The target was a DUF3224 domain-containing protein from leotiomyceta.

Target sequence: MATHKTFKATASCMSWEEDRSLTNLPRLTPATVKMGLPDFKATLTTYYSMVYLPPKAEGEKAGNAQFTFSDYLEAEDFGGLSGSLITQGRGTFDASTYRVEGRFEIVPSAGTGTLGELFQSGGSGSFGSDEKDPTKVSYEFHTV

Starting minibinder sequence: SEEEEAYEEVLELIEELIEEVEEALEEAGGKDPFFKALLDHLRRLKRALIEYYEEYDGSDPEKFLLVMYSFKVVAEDAEGNFEDYLRQQ

A model of the two together, with the target as the first chain:
């Protein structure tokens, strides 16, 4: 009998590297983002494949994106556990609201330490723009 | 101080960007959803920055500077998204 657990934290951006000289639509642009999650004493490095989309219809404006990504999370205090995880997911940026959201799977057998043991069989999660603090992204992590 | 200089640099960046987005929104007739959402984001960012600075007691300058750098990264990303939006229209 497995007990589902949920862990929540906010992430703050520490760096964003993306080639902004590319302007064609549609376009595929890789990006690398590093974030800190202080509540977990953790860093999260995300490797994005960003797809910037043309307008959906005549007369509408561009700016929306879809993306896929992989994360490397390394933590000293993830609910009292330490180690690393790898995730894979996808998400969207909505230009009309200036909000991001995404969902991911925690890759089984790809973690280390006691944190990796907790997620040995995988897991899932999500993130979205924080409702209160524009510097933050709200994350949830779920065991299987 | 180094802390004050970092704060003032980031505040100026945000304020200048707000002015630019406000002008763009006015030129768009006040109706562009992206400019409206970005402007709201930037005003919240400015408020959060000011509040952090006002609550800072001087006890951890290295942490303070890292927080200022995080605000700067967020502001520069917003500026980039604004410029991208303008070029993609």
């Amino acid at each position: 009998m497995a007990t589902h657990k949920t862990f929540k934290a906010t992430a703050s951006c520490m760096s964003w590297e993306e080639d902004r000289s590319l302007t064609n639509l549609p376009r595929l642009t890789p990006a690398t983002v590093k974030m800190g999650l202080p509540d977990f004493k953790a860093t999260l490095t995300t490797y994005y494949s960003m797809v910037y989309l043309p307008p959906k219809a005549e007369g509408e404006k561009a700016g929306n994106a879809q993306f896929t990504f992989s994360d490397y999370l390394e933590a000293e205090d993830f609910g009292g556990l330490s180690g690393s995880l790898i995730t894979q997911g996808r998400g969207t940026f909505d230009a009309s609201t200036y909000r991001v959201e995404g969902r991911f799977e925690i890759v089984p057998s790809a973690g280390t330490g006691t944190l990796g043991e907790l997620f040995q069989s995988g897991g899932s999660g999500s993130f979205g723009s924080d409702e209160k603090d524009p510097t933050k992204v709200s994350y949830e992590f779920h065991t299987v | 101080s180094e802390e004050e200089e970092a704060y003032e640099e980031v505040l100026e960046l945000i304020e200048e960007l707000i002015e630019e987005v406000e002008e763009a929104l006015e030129e768009a007739g006040g109706k562009d959803p992206f400019f409206k959402a970005l402007l709201d984001h930037l005003r919240r960012l400015k408020r959060a920055l000011i509040e952090y600075y006002e609550e800072y007691d001087g006890s951890d300058p290295e942490k303070f500077l890292l927080v200022m750098y995080s605000f700067k990264v967020v502001a520069e990303d917003a500026e980039g998204n604004f410029e991208d939006y303008l070029r993609q229209q």

All structures and binding effects described here were predicted by computation, and none was measured.

The first mutant changed binder phenylalanine 34 to tyrosine and asparagine 81 to glutamine, and it was far inferior to the starting design by the score. On the binder's second helix, Phe34 had rested against target Ala95 and Tyr98, whereas Tyr34 hydrogen-bonded to Tyr98. On the third helix, Asn81 had hydrogen-bonded to target Arg20 and Tyr98, but the longer Gln81 merely lay against Tyr98. Binder Asp32 also lost its salt bridge to target Lys61. Either substitution could have caused the decline, and neither was kept.

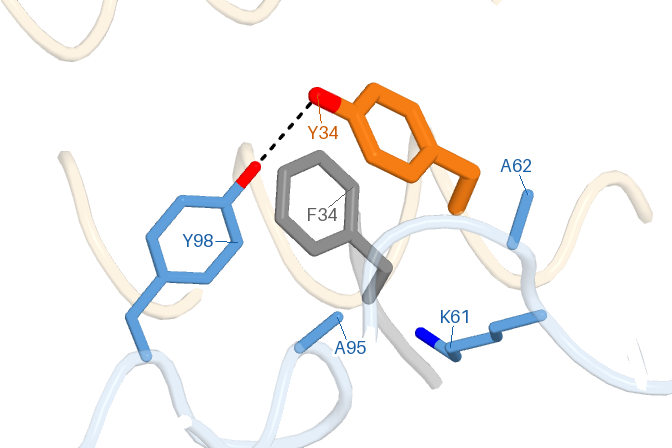
Phenylalanine 34 to tyrosine near target Lys61, Ala95 and Tyr98, with the old side chain gray, the new one orange and target residues blue. The close-ups each come from a single predicted structure, whose polar contacts are dashed; a bond that most other predictions lack is treated as absent in the text.

Valine 73 to isoleucine was paired with arginine 87 to glutamate, both on the third helix. By the score, this mutant was greatly inferior to the start, which remained the running best. Position 73 switched its contact from target Ser15 to Cys13. Arg87 had hydrogen-bonded to the backbone of target Arg20 and leaned on Thr23, while Glu87 only grazed Thr23. Losing that bond and reversing the charge may have been costly, although the isoleucine could have contributed too.

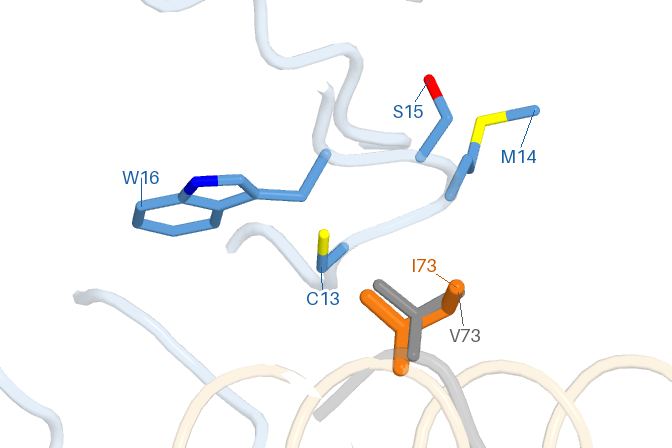
Valine 73 to isoleucine, beside target Cys13, Met14, Ser15 and Trp16.

Changing aspartate 77 to isoleucine, in the third helix, gave a mutant superior to the start by the score. Asp77 had formed a salt bridge with target Arg20, and Ile77 instead packed against target Cys13 and Trp16. Binder Tyr69 gained a hydrogen bond to the backbone of target Met14, and binder Gln88 one to target Arg27, while binder Ser70 and Asp84 each lost a polar interaction. Covering the nonpolar cysteine and tryptophan side chains was probably worth more than the old charge pair. This mutant became the running best.

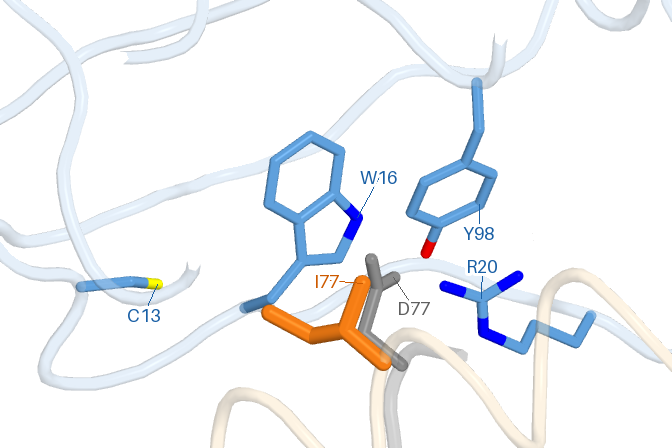
Aspartate 77 to isoleucine, among target Cys13, Trp16, Arg20 and Tyr98.

On that background, serine 70 to isoleucine proved far inferior by the score. Ser70, on the third helix, had made only glancing contact with target Ser12 and Cys13, yet with isoleucine there the binder could not be placed reliably on the target. A bulky, branched side chain may not fit so near the target's strand, though no dependable model was available to show a clash. Serine was retained.

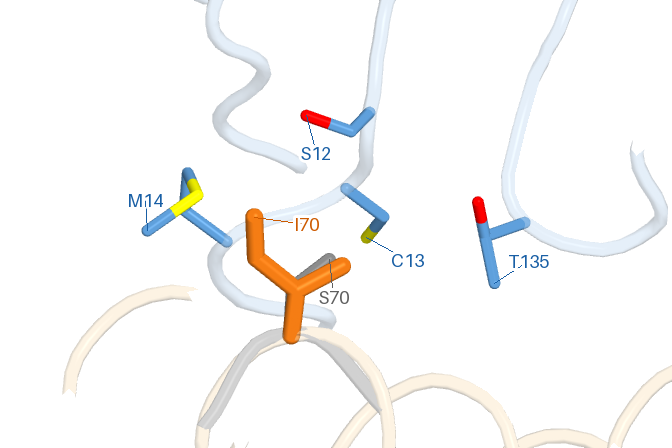
Serine 70 to isoleucine, overlaid on the earlier design's pose near target Ser12, Cys13, Met14 and Thr135.

Alanine 48 to valine, on the second helix, was inferior to the running best by the score and was dropped. Ala48 had no consistent contact with the target, and Val48 only brushed target Asp133 and Pro134. Meanwhile, binder Arg44 and Tyr69 lost their hydrogen bonds to the backbones of target Glu131 and Met14, respectively, and binder Ile77 came away from target Cys13. The added bulk seemed to unsettle more useful contacts than it created.

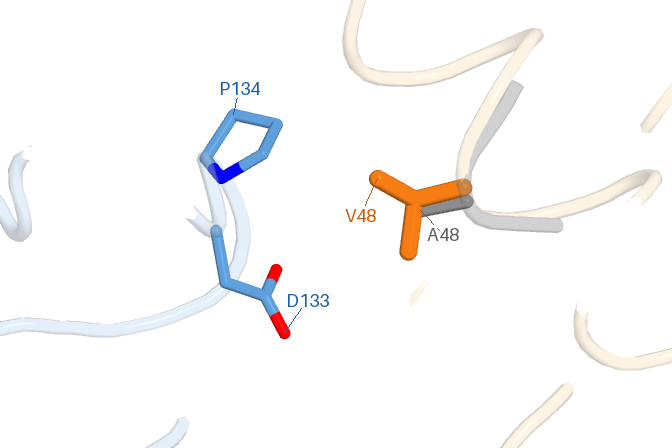
Alanine 48 to valine, next to target Asp133 and Pro134.

The next mutant took aspartate 84 to glutamate on the third helix, and the score rated it far inferior. The charge was unchanged, but the longer side chain formed its salt bridge with target Arg27 instead of Arg20. Binder Gln88 also lost its hydrogen bond to that same Arg27. This suggested that the acid's reach mattered, since one extra methylene group can move a charge to a different partner. Asp84 stayed.

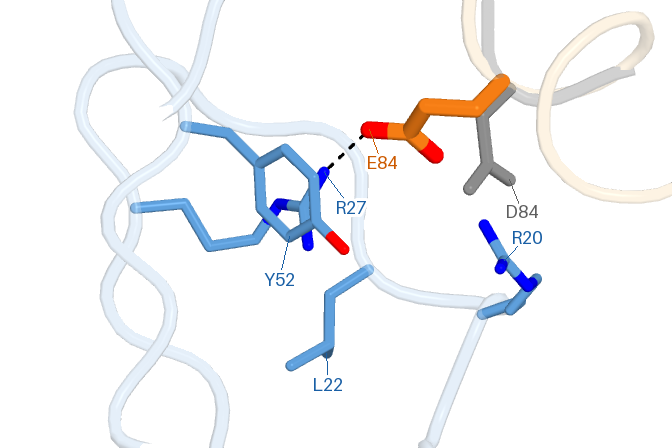
Aspartate 84 to glutamate, with target Arg20, Leu22, Arg27 and Tyr52.

Valine 74 to isoleucine, also on the third helix, came out inferior by a wide margin on the score. Both side chains sat against target Thr135, so the local contact did not explain the result. Elsewhere, the hydrogen bonds from binder Tyr69 to target Met14 and from binder Gln88 to target Arg27 disappeared. The extra carbon may have nudged the helix enough to disturb both, and the running best kept its valine.

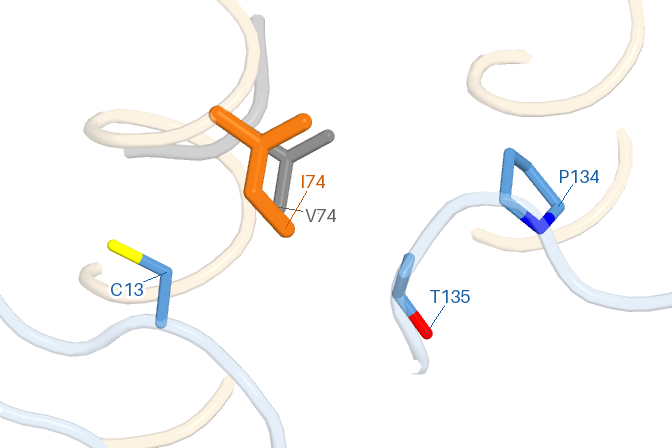
Valine 74 to isoleucine, near target Cys13, Pro134 and Thr135.

With alanine 37 to isoleucine, the design was far inferior by the score. Ala37, on the second helix, had nestled against target Thr97 and Tyr98. Ile37 contacted target Ser96 and Tyr98, and the binder shifted its position. Binder Pro33 left target Ser96, while binder Phe34 left target Ala95 and Tyr98 for Lys61. Alanine's small methyl group apparently allowed a close approach that isoleucine prevented, and the substitution was discarded.

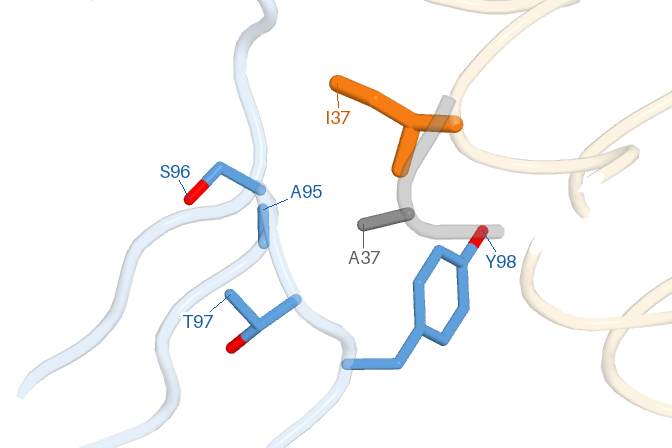
Alanine 37 to isoleucine, facing target Ala95, Ser96, Thr97 and Tyr98.

Proline 33 to alanine, at the beginning of the second helix, was superior by the score. Both residues packed against target Ser96, and no contact changed elsewhere, so the contacts offered no explanation. Proline's ring restricts the backbone, and alanine may have let this end of the helix settle more comfortably. The running best now carried Ala33 together with Ile77.

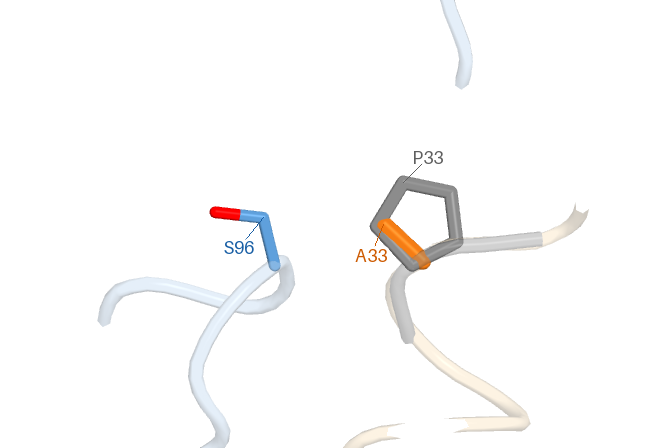
Proline 33 to alanine, beside target Ser96.

Serine 70 to isoleucine was then tried on this updated background, where the score placed it far below the running best. Ser70 had lightly touched target Ser12, Cys13 and Thr135, and the mutant again yielded no trustworthy binding arrangement. The same result on two backgrounds strengthened the inference that this position had little spare room, however modest its contacts looked. Ser70 remained.

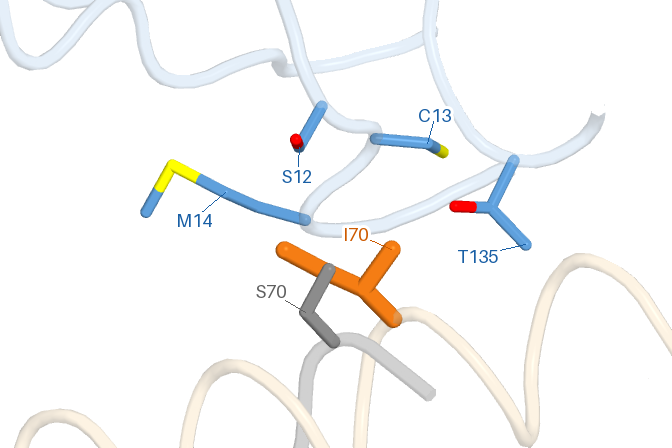
Serine 70 to isoleucine, with target Ser12, Cys13, Met14 and Thr135.

Asparagine 81 to tryptophan and tyrosine 85 to tryptophan were introduced together, one turn apart on the third helix. The pair was much inferior by the score and was not carried forward. Asn81 had hydrogen-bonded to target Arg20 and Tyr98, and Tyr85 had lain against target Lys61 and Ala62. The mutant's placement was too uncertain to assign new contacts. Two large indole rings may have overcrowded this face, but their separate effects were unknown.

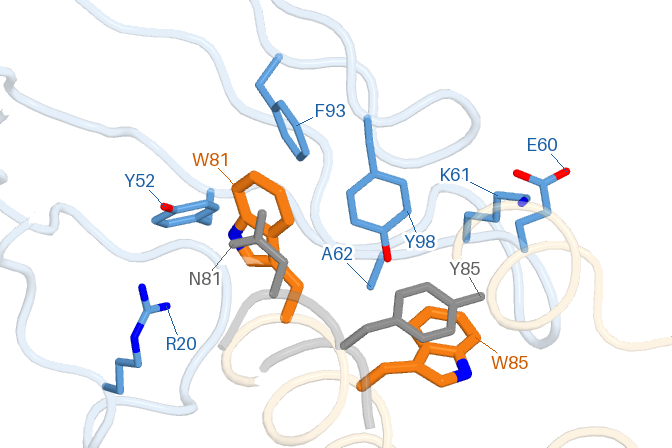
Asparagine 81 to tryptophan and tyrosine 85 to tryptophan, near target Arg20, Tyr52, Lys61, Ala62 and Tyr98.

Another mutant combined histidine 41 to arginine with tyrosine 85 to lysine, and by the score it was far inferior. His41, on the second helix, had contacted target Tyr98 and Pro134, while Tyr85 had covered target Lys61 and Ala62. No reliable complex was predicted after the change. Both substitutions replaced a ring with a flexible, positively charged chain, and Lys85 might have been repelled by target Lys61. Neither could be blamed alone, and both were set aside.

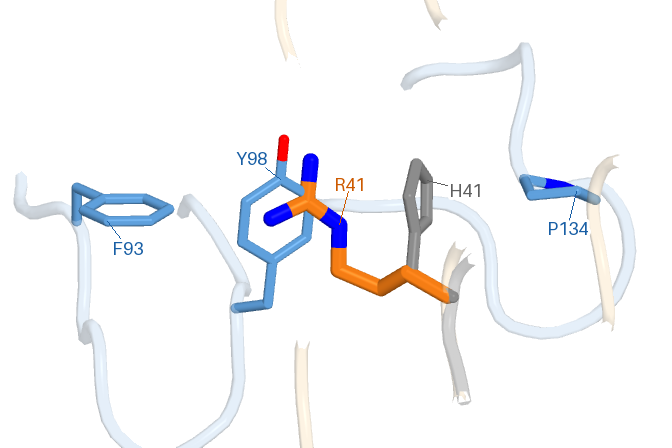
Histidine 41 to arginine, superimposed on the earlier design's pose near target Phe93, Tyr98 and Pro134.

Substituting phenylalanine 71 to asparagine left the design greatly inferior by the score. Phe71, on the third helix, had pressed against target Thr135, and the mutant could not be positioned with confidence. A small polar amide offers much less nonpolar surface than a phenyl ring, so the substitution may have removed packing needed by the interface or by the binder's own fold. The running best was unchanged.

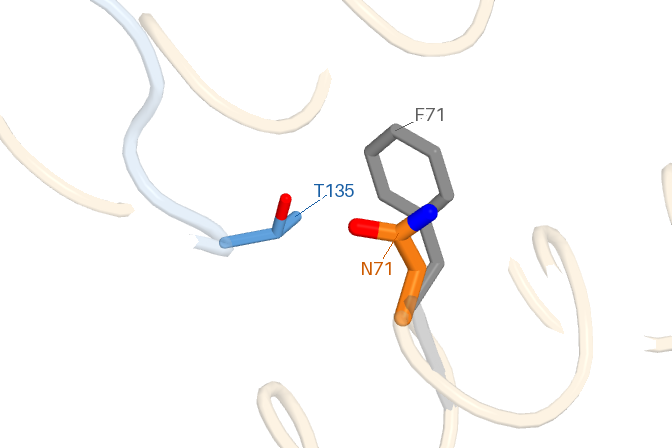
Phenylalanine 71 to asparagine, laid over the earlier design's pose beside target Thr135.

Tyrosine 69 to arginine and isoleucine 77 to valine, both on the third helix, together produced a mutant superior by the score. Arg69 preserved the tyrosine's packing against target Met14 and its hydrogen bond to that residue's backbone. Val77 kept the contact with target Trp16 but gave up Cys13. Three interactions from the starting design returned: binder Ser70 hydrogen-bonded to the backbone of target Cys13, binder Val73 touched target Ser15, and binder Asp84 formed a salt bridge with target Arg27.

The smaller valine may have let the helix sit closer while still presenting a nonpolar surface, but the gain could not be assigned to either substitution alone. Both joined Ala33 in the running best.

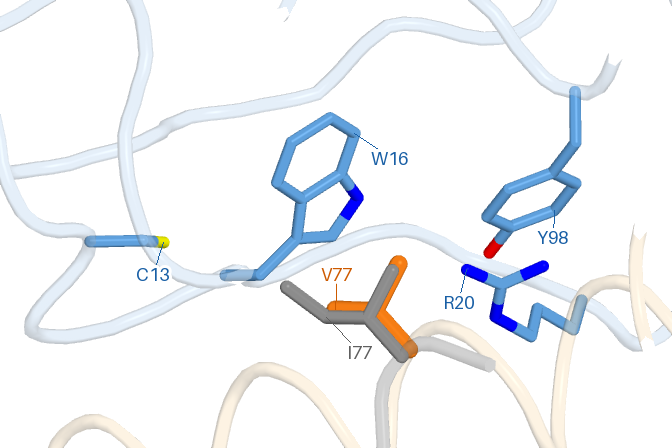
Isoleucine 77 to valine, among target Cys13, Trp16, Arg20 and Tyr98.

Valine 73 to tryptophan followed, and it was far inferior by the score. Val73 had fitted against target Cys13, Met14 and Ser15, whereas the mutant had no convincing position on the target. Tryptophan was probably too large for the space between the third helix and this strand. That reading also suited the earlier isoleucine at this position, although it had come with a second substitution. Valine was kept.

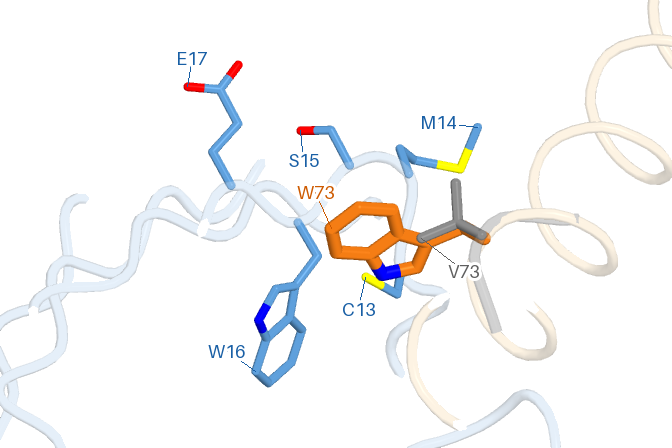
Valine 73 to tryptophan, overlaid on the earlier design's pose along target Cys13 through Glu17.

For alanine 78 to valine, the score showed a mutant much inferior to the running best. On the third helix, Ala78 had only skimmed target Tyr98, and Val78 made fuller contact with it. However, binder Asn81 lost its hydrogen bond to target Arg20, and binder Gln89 lost its bond to the backbone of target Ala62. The extra packing appeared to come at the expense of those polar contacts, and alanine stayed.

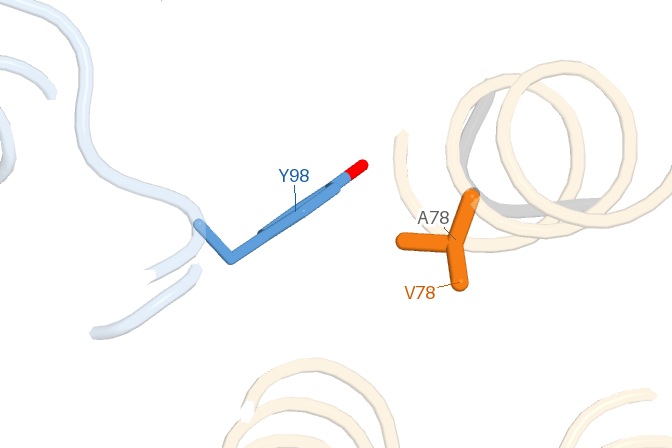
Alanine 78 to valine, next to target Tyr98.

Asparagine 81 to phenylalanine was combined with aspartate 84 to histidine, giving a design far inferior by the score. Phe81 packed among target Tyr52, Phe93 and Tyr98, but could not reproduce asparagine's hydrogen bonds to target Arg20 and Tyr98. His84 hydrogen-bonded to target Arg27, where aspartate had formed salt bridges with both Arg20 and Arg27. Binder Gln88 and Gln89 also lost hydrogen bonds. The aromatic packing seemingly did not repay the loss of this polar network, and neither substitution was adopted.

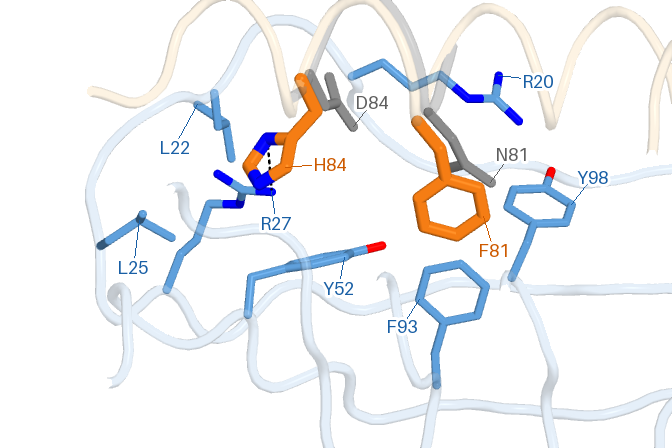
Asparagine 81 to phenylalanine and aspartate 84 to histidine, near target Arg20, Arg27, Tyr52, Phe93 and Tyr98.

The best design overall carried proline 33 to alanine, tyrosine 69 to arginine and aspartate 77 to valine. It was far superior to the start by the score, and its interface was predicted with confidence.

Final sequence: SEEEEAYEEVLELIEELIEEVEEALEEAGGKDAFFKALLDHLRRLKRALIEYYEEYDGSDPEKFLLVMRSFKVVAEVAEGNFEDYLRQQ

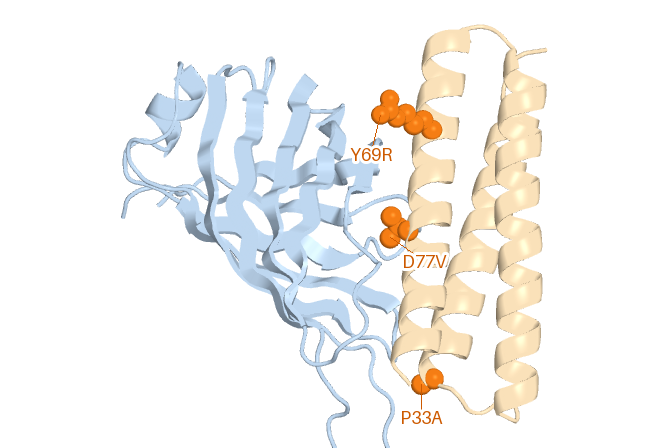
The whole final complex, with the target pale blue, the binder pale orange and the side chains that differ from the start as orange spheres.

Against this target, the predictions favored two helices lying close to its surface. On the binder's second helix, that meant alanines at 33 and 37 beside target Ser96 and Thr97, with binder Phe34, Leu38 and His41 gathered around target Tyr98. On the third helix, they favored a nonpolar side chain at 77 against target Trp16, compact valines at 73 and 74, a small serine at 70, and phenylalanine at 71 against target Thr135. The best combination paired Val77 with Arg69, which reached the backbone of target Met14.

Farther along that helix, the favored chemistry was polar. Binder Asn81 bonded to target Arg20 and Tyr98, and the short acid Asp84 engaged target Arg20 and Arg27. Binder Tyr85 and Arg87 added contacts, although they, like Phe34, His41 and Asn81, were only changed in pairs. The predictions argued against added bulk at binder positions 37, 48, 70, 73, 74 and 78, a small polar residue at 71, a longer acid at 84, and new packing gained at the cost of the polar contacts made by positions 81 and 84.